Substitutions in a nanobody against a nucleotidyl transferase domain protein

The target is a polymerase nucleotidyl transferase domain-containing protein from Campylobacterota: MKDLFLLNTLKTLKPLLQKDGFIIDGVFGSYARDENTLQSDVDILYHLDDIFYSKYVGFTGFKKLDEIKKTISDSLGKKIDLAPKNNLSKTAQKYILSEVVYV

The starting binder is a 118-residue nanobody: EVQLQESGGGLVQAGGSLRLSCAASGSTSSIYLWGWYRQAPGKQREVVAVILDDGNTAYVDSVKGRFTISRDNAKNTVYLQMNSLKPEDTAVYYCNVALRGKSGNHEWGKGTLVTVSS

In silico complex, binder last:
């Protein structure tokens, strides 16, 4: 992956979001493969820890994920897609985990 | 619409300090994220520090313990206190903001140049 602004921004945000139990794992998709264009969305792999589940119950959890998505997108100046590591289909797991660039 | 003005850059010897300021004017009540960014010659722009409206902060590893981001809400101003400066900190420094209810970041300004000499 050649986009160092993307990488460094995610590395900087990682401890901030970890306080809420949102763990950035890495980047996959066109940015990880160096096939991205100016119109490409950034595909971000994440998982949630016990802190998140204890803080954000039910509907509150969906609202918090939307807020986190906006924070990451605004910090990057790019559209992003979040993929939860633990709920991937078998097909998605194979493709994503084979190419992910961990942060 | 928000207008941003960076200031406080200059020439300083290694080990020295500078304080950057970013004054915001216009529709500032919807700002929820302030950030400092930098771009050195021949390098990509990188995030330096961010501060959220809840007071939480984060820093790039290379500046942790040396740089501090802070806000003065009465002045609509964010600061970057830069201590123990190194030649590697030489860059044009930019501020930017994110607004509630809008997508994307505000347009980049001209920035303020920081030059750290050995």
């Amino acid at each position: 992956m050649k986009d160092l602004f993307l990488l460094n921004t995610l590395k900087t945000l990682k401890p901030l979001l970890q306080k809420d139990g949102f763990i950035i794992d890495g980047v996959f998709g066109s940015y990880a493969r160096d096939e991205n264009t100016l119109q490409s969305d950034v595909d971000i792999l994440y998982h949630l820890d016990d802190i998140f589940y204890s803080k954000y119950v039910g509907f509150t959890g969906f609202k918090k994920l939307d807020e986190i998505k906006k924070t990451i997108s605004d910090s990057l100046g790019k559209k992003i897609d979040l993929a939860p590591k633990n709920n991937l289909s078998k097909t998605a797991q194979k493709y994503i985990l084979s190419e992910v660039v961990y942060v | 619409e928000v207008q941003l003005q960076e200031s406080g850059g200059g020439l300083v010897q290694a080990g020295g300090s500078l304080r950057l300021s970013c004054a915001a004017s216009g529709s500032t009540s919807s700002i929820y994220l302030w950030g400092w960014y930098r771009q050195a010659p021949g390098k990509q722009r990188e995030v330096v520090a961010v501060i959220l409206d809840d007071g939480n902060t984060a820093y790039v590893d290379s500046v942790k313990g040396r740089f501090t981001i802070s806000r003065d809400n009465a002045k609509n101003t964010v600061y970057l206190q830069m201590n123990s400066l190194k030649p590697e900190d030489t860059a044009v420094y930019y501020c930017n903001v994110a607004l509630r209810g809008k997508s994307g970041n505000h347009e980049w300004g001209k920035g303020t140049l920081v030059t750290v000499s050995s």

The site is mostly helical and spans two stretches of the target, Lys2 to Leu16 and Lys70 to Lys78. Along the first, the binder's framework residues Tyr37, Gln44 and Val47 meet target Phe5 and its neighbours, while the CDR2 loop covers target Leu16. Along the second, CDR1 and CDR3 gather around target Lys70 and Asp74.

Nothing here has been assayed; all structures and binding effects are computed. Numbering runs sequentially along each chain, without an antibody scheme, and residues are the binder's unless marked as the target's. Each round starts from the best design so far, called the reference.

Round 1 makes L33D and A58S, and this variant is predicted to bind far less tightly than the reference. Leu33 in CDR1 grazes target Thr71 and Ser75, and Ala58 in CDR2 rests on target Thr12. The variant cannot be placed reliably, so its contacts are unknown. Both substitutions add polar groups, which may be costly to withdraw from water.

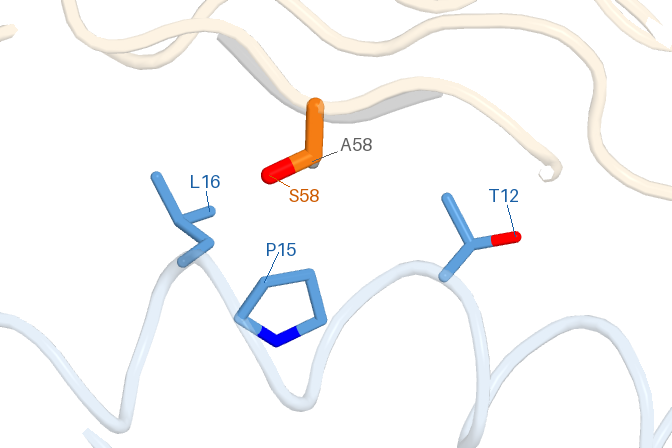
A58S overlaid on the reference pose by target Thr12, Pro15 and Leu16, with the old side chain gray, the new one orange and the target blue. Dashes in these pictures mark polar contacts in a single prediction; the text counts only contacts that most of the models share.

Round 2 puts L33N and L52K on the binder, and predicted affinity falls steeply. Leu52 in CDR2 lies against target Leu16, a typical hydrophobic pairing, and the variant has no dependable pose. A charged lysine probably suits that spot poorly, though Asn33 may share the blame.

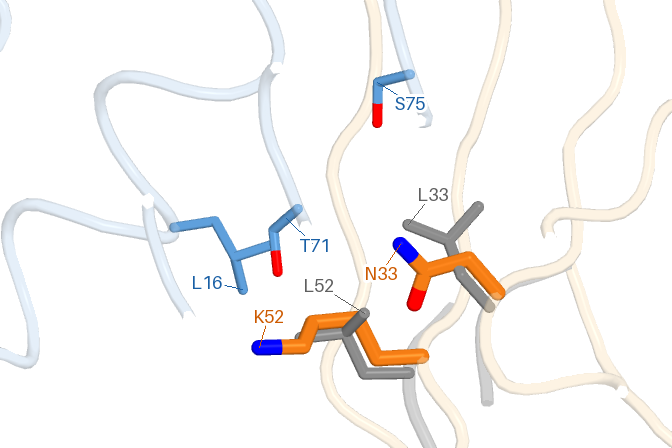
L52K and L33N with target Leu16, Thr71 and Ser75.

Round 3 combines N56G, L99R, S103D and G104P, and one would expect much tighter binding. In CDR3, Pro104 rests against target Asp74, replacing glycine's backbone hydrogen bond to it. Arg99 keeps the backbone bond to target Lys70, while Asp103 loses serine's faint touch on target Asp74. In CDR2, Gly56 only skims target Leu16, where asparagine packed. Elsewhere, Tyr32 and Tyr37 gain hydrogen bonds to the backbone of target Lys70 and Ser75, respectively. Proline may stiffen the loop in a useful shape, but no substitution is isolated. All four enter the reference.

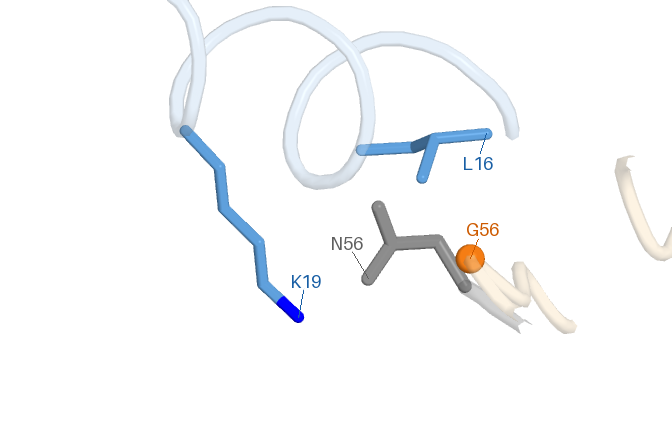
N56G with target Leu16 and Lys19.

In round 4, under T57S and R100Y, the modelled interface becomes much weaker. Position 57 brushes target Leu16 and position 100 brushes target Lys70, both before and after, and Pro104 even gains contact with target Gly77. The contacts do not explain the loss, and the reference stands.

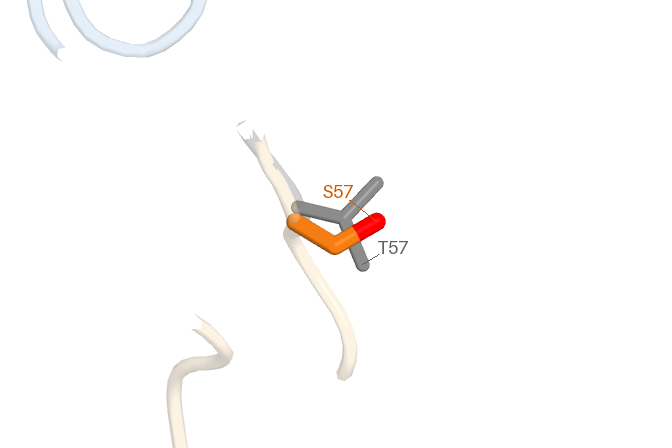
T57S, with no target residue near enough to draw.

Round 5 brings Y32W and L33R to CDR1, and computationally the binder compares very unfavorably with the reference. Tyr32 lies against target Lys70 and hydrogen bonds to its backbone and to target Asp74. The variant finds no clear seat. Tryptophan is bulkier and lacks the hydroxyl, and arginine puts a long, charged chain where leucine grazed the helix; either could disturb the fit.

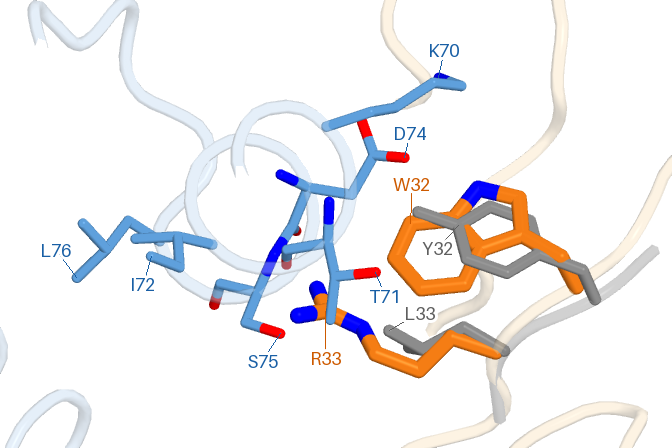
Y32W and L33R overlaid on the reference pose by target Lys70, Thr71, Asp74 and Ser75.

Round 6 makes D54N and G101T, and the variant is predicted to bind more tightly than the reference. Position 54 in CDR2 has no lasting target contact in either form, and Thr101 in CDR3 only skims target Lys70, as glycine did. The contacts leave the gain unexplained, although removing a charge or restricting a flexible loop could act indirectly. Both substitutions are kept.

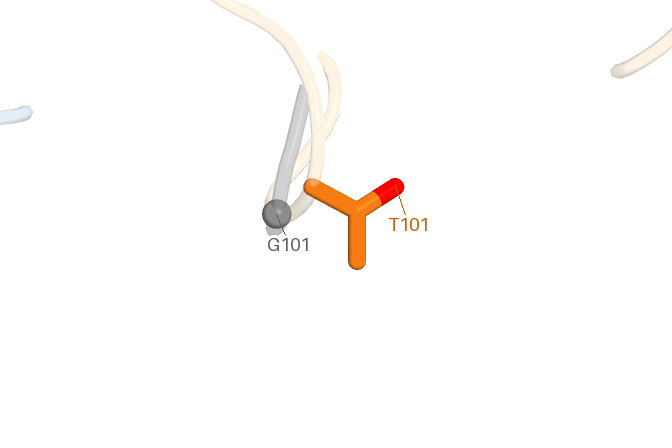
G101T, with no target residue within drawing range.

Round 7 introduces L33K and L52F, and predicted affinity drops sharply. In the reference, Leu33 now sits against target Asp74, and Leu52 against target Leu16. A lysine near an aspartate suggests a salt bridge, yet no trustworthy pose emerges. Burying the charge may cost too much, or the phenylalanine ring may not fit.

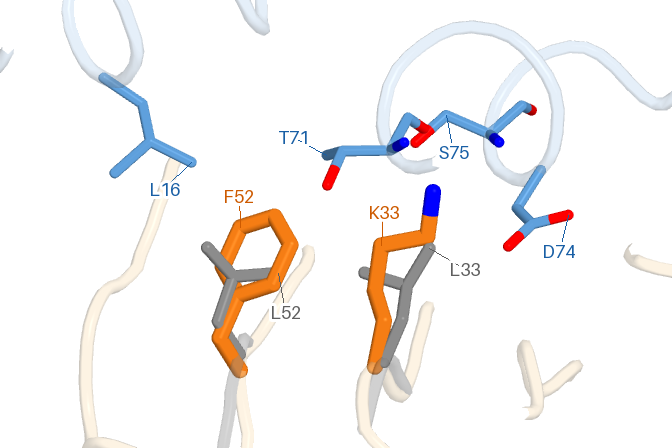
L33K and L52F overlaid on the reference pose by target Leu16, Thr71, Asp74 and Ser75.

Round 8 combines Y32F, L33D, T101F and P104T, and one would expect far weaker binding. The new contacts are uncertain, but the chemistry suggests causes. Phe32 lacks tyrosine's hydrogen-bonding hydroxyl, and Asp33 brings a like charge toward target Asp74. Thr104 replaces a ring that rested on target Ser73, Asp74 and Gly77, while Phe101 adds bulk near target Lys70.

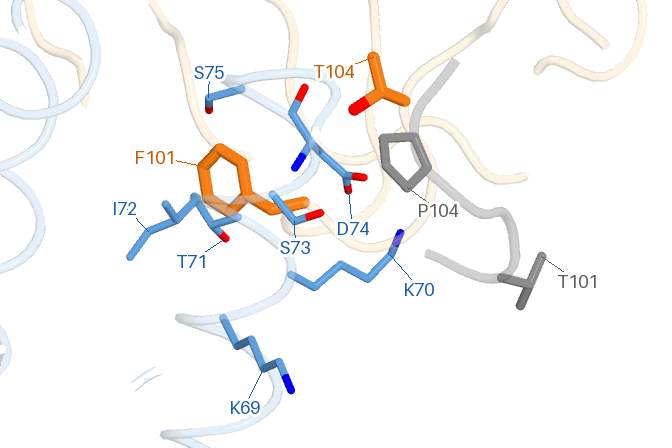
P104T and T101F overlaid on the reference pose by target Lys69 through Ser75.

In round 9, under T57Y, A58N, R99E and K102W, the interface is predicted to weaken greatly, and the binder has no settled position. Thr57 skims target Leu16 and Ala58 fits against target Thr12 and Leu16, so larger residues may crowd this patch. Arg99 and Lys102 bond to target Lys70 through their backbones, so replacing their side chains might act through loop shape or charge.

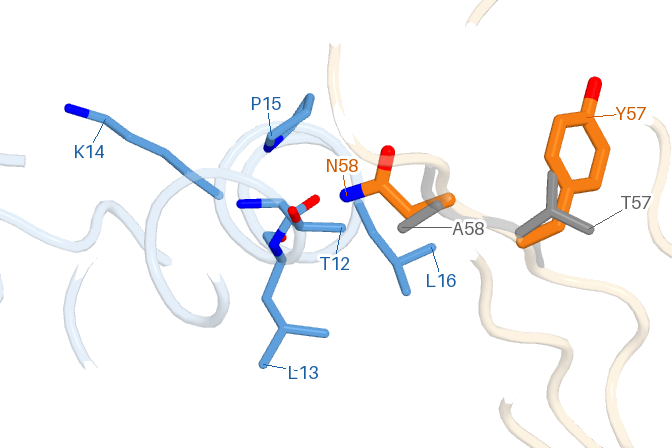
A58N and T57Y overlaid on the reference pose by target Thr12 through Leu16.

Round 10 makes W34M and A98G, and computationally the binder compares favorably with the reference. Position 34 in CDR1 has no stable target contact before or after, and Gly98 in CDR3 only grazes target Asp74, where alanine packed. The gains lie elsewhere: Tyr32 settles against target Thr71, and His106 hydrogen bonds to the backbone of target Gly77. Smaller side chains may let these neighbours sit closer. Both substitutions are carried forward.

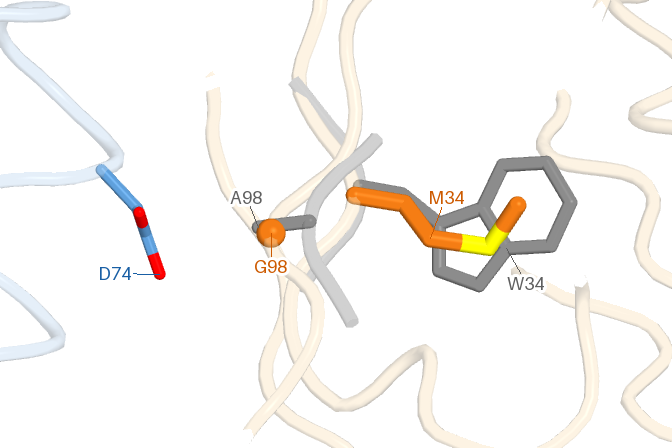
A98G and W34M with target Asp74.

Round 11 places G98H, R100Y, K102Y and P104Y in CDR3, and this variant is expected to bind far less tightly. The reference loop runs along target Lys70, Ser73, Asp74 and Gly77, whereas the variant cannot be positioned with confidence. Four aromatic side chains may be more than this stretch can accommodate.

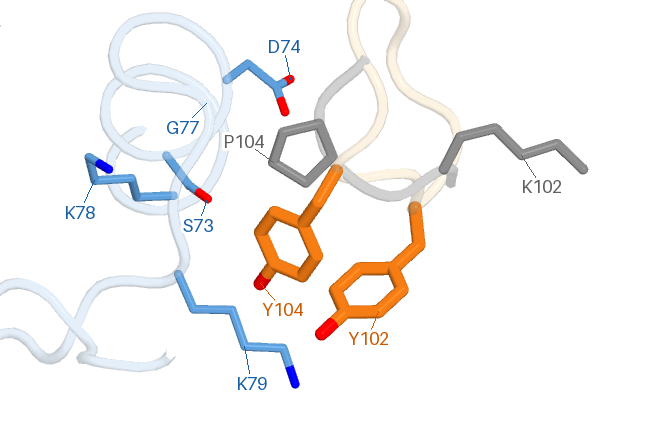
P104Y and K102Y with target Ser73, Asp74 and Gly77 through Lys79.

Round 12 puts L52I and G98L on the binder, and computed affinity decreases greatly, with no reliable pose. Isoleucine keeps the hydrophobicity facing target Leu16 but branches closer to the backbone. Leu98 adds bulk beside target Asp74, where only alanine and glycine have featured in a reference. Shape could be the problem at either position.

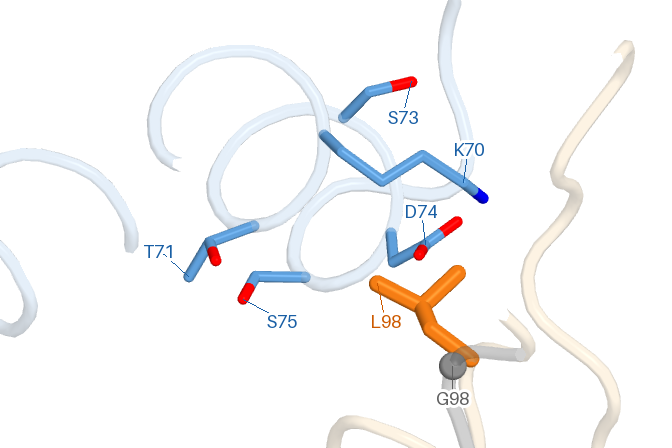
G98L overlaid on the reference pose by target Lys70, Thr71 and Ser73 through Ser75.

Round 13 makes T57V and A58R, and one would expect much weaker binding. Valine is close to threonine in size, but arginine is far larger than the alanine tucked against target Thr12 and Leu16. Crowding at position 58 is thus the likelier cause, though there is no dependable pose to check it against.

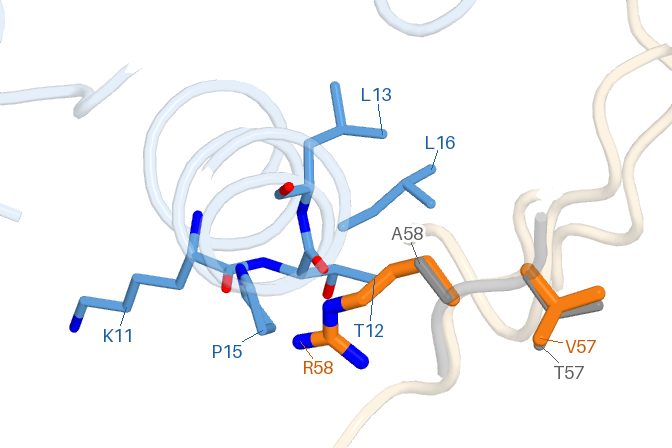
A58R and T57V overlaid on the reference pose by target Lys11, Thr12, Pro15 and Leu16.

In round 14, under L52N and R99G, the modelled interface becomes far weaker and its geometry uncertain. Asparagine offers target Leu16 a polar amide in place of a hydrophobic partner. Glycine could still make Arg99's backbone bond to target Lys70, but may leave the loop too mobile.

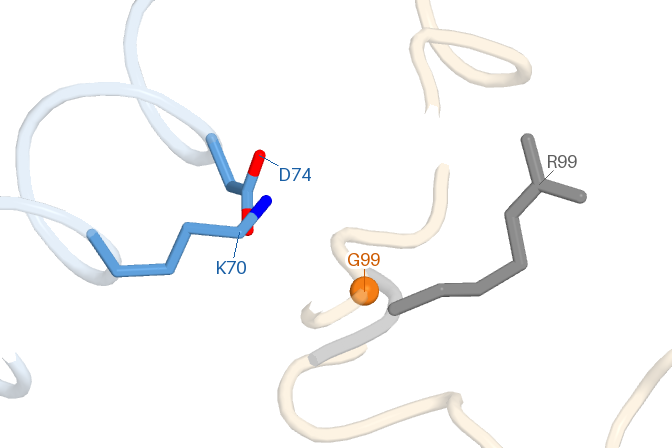
R99G overlaid on the reference pose by target Lys70 and Asp74.

Round 15 pairs R100Y with P104Y, and computationally the binder fares much worse than the reference. Arg100 only brushes target Lys70, while Pro104 lies on target Ser73 and Gly77; the tyrosines' contacts cannot be established. Losing the compact proline is a plausible cause, but R100Y also appears in round 4, where proline stays and the prediction is still poor.

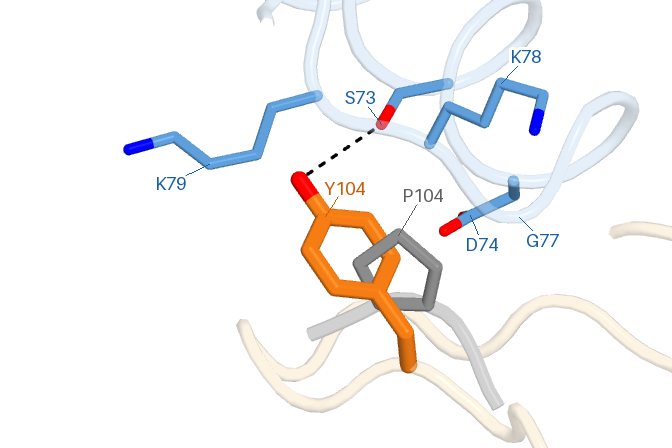
P104Y with target Ser73, Asp74, Gly77, Lys78 and Lys79.

Round 16 combines Y32G, L52E, T57Y and P104L, and the variant is predicted to bind far more weakly, with no clear placement. Glycine removes the ring and hydroxyl that engage target Lys70, Thr71 and Asp74. Glu52 and Tyr57 bring charge and bulk toward target Leu16, and Leu104 gives up proline's rigidity. Any of these could contribute.

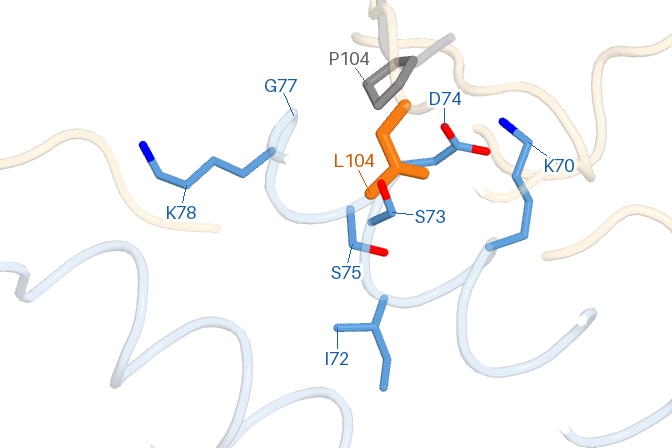
P104L overlaid on the reference pose by target Ser73, Asp74, Gly77 and Lys78.

The best design overall is that of round 10, predicted to bind far better than the start. It carries W34M, D54N, N56G, A98G, L99R, G101T, S103D and G104P: EVQLQESGGGLVQAGGSLRLSCAASGSTSSIYLMGWYRQAPGKQREVVAVILDNGGTAYVDSVKGRFTISRDNAKNTVYLQMNSLKPEDTAVYYCNVGRRTKDPNHEWGKGTLVTVSS

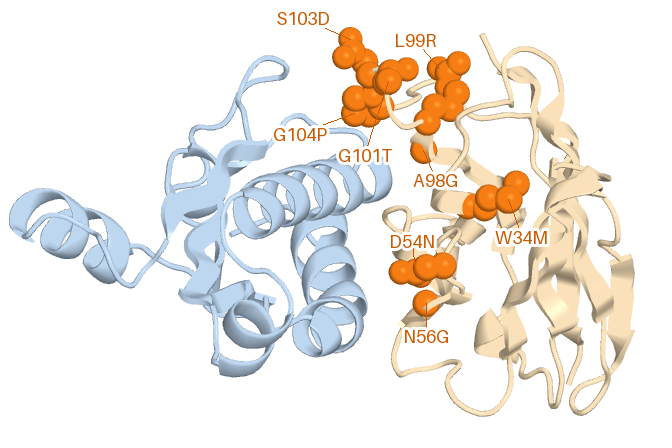
The whole final complex, target pale blue and binder pale orange, with side chains that differ from the start as orange spheres.

On the target's first stretch, the predictions favor closely fitting nonpolar side chains: Leu52 on target Leu16, a small Ala58 on target Thr12 and Leu16, and Val47 on target Thr9 and Thr12. Tyr37 and Arg45 cover target Phe5, and Gln44 bonds to the backbone of target Lys2 and Leu4, although these framework contacts are never tested by substitution.

On the second stretch, they favor Tyr32 with both ring and hydroxyl at target Lys70, Thr71 and Asp74, and a nonpolar Leu33 beside it. CDR3 does best with a tiny residue at 98, proline at 104, backbone bonds from Arg99 and Lys102 to target Lys70, and His106 reaching target Gly77.

The predictions disfavor polar or charged residues at 33 and 58, bulk at 98, tyrosine at 100, and every replacement tried for Tyr32, Leu52, Thr57 or Pro104. Because the substitutions always come in groups, each of these preferences is an inference from combinations.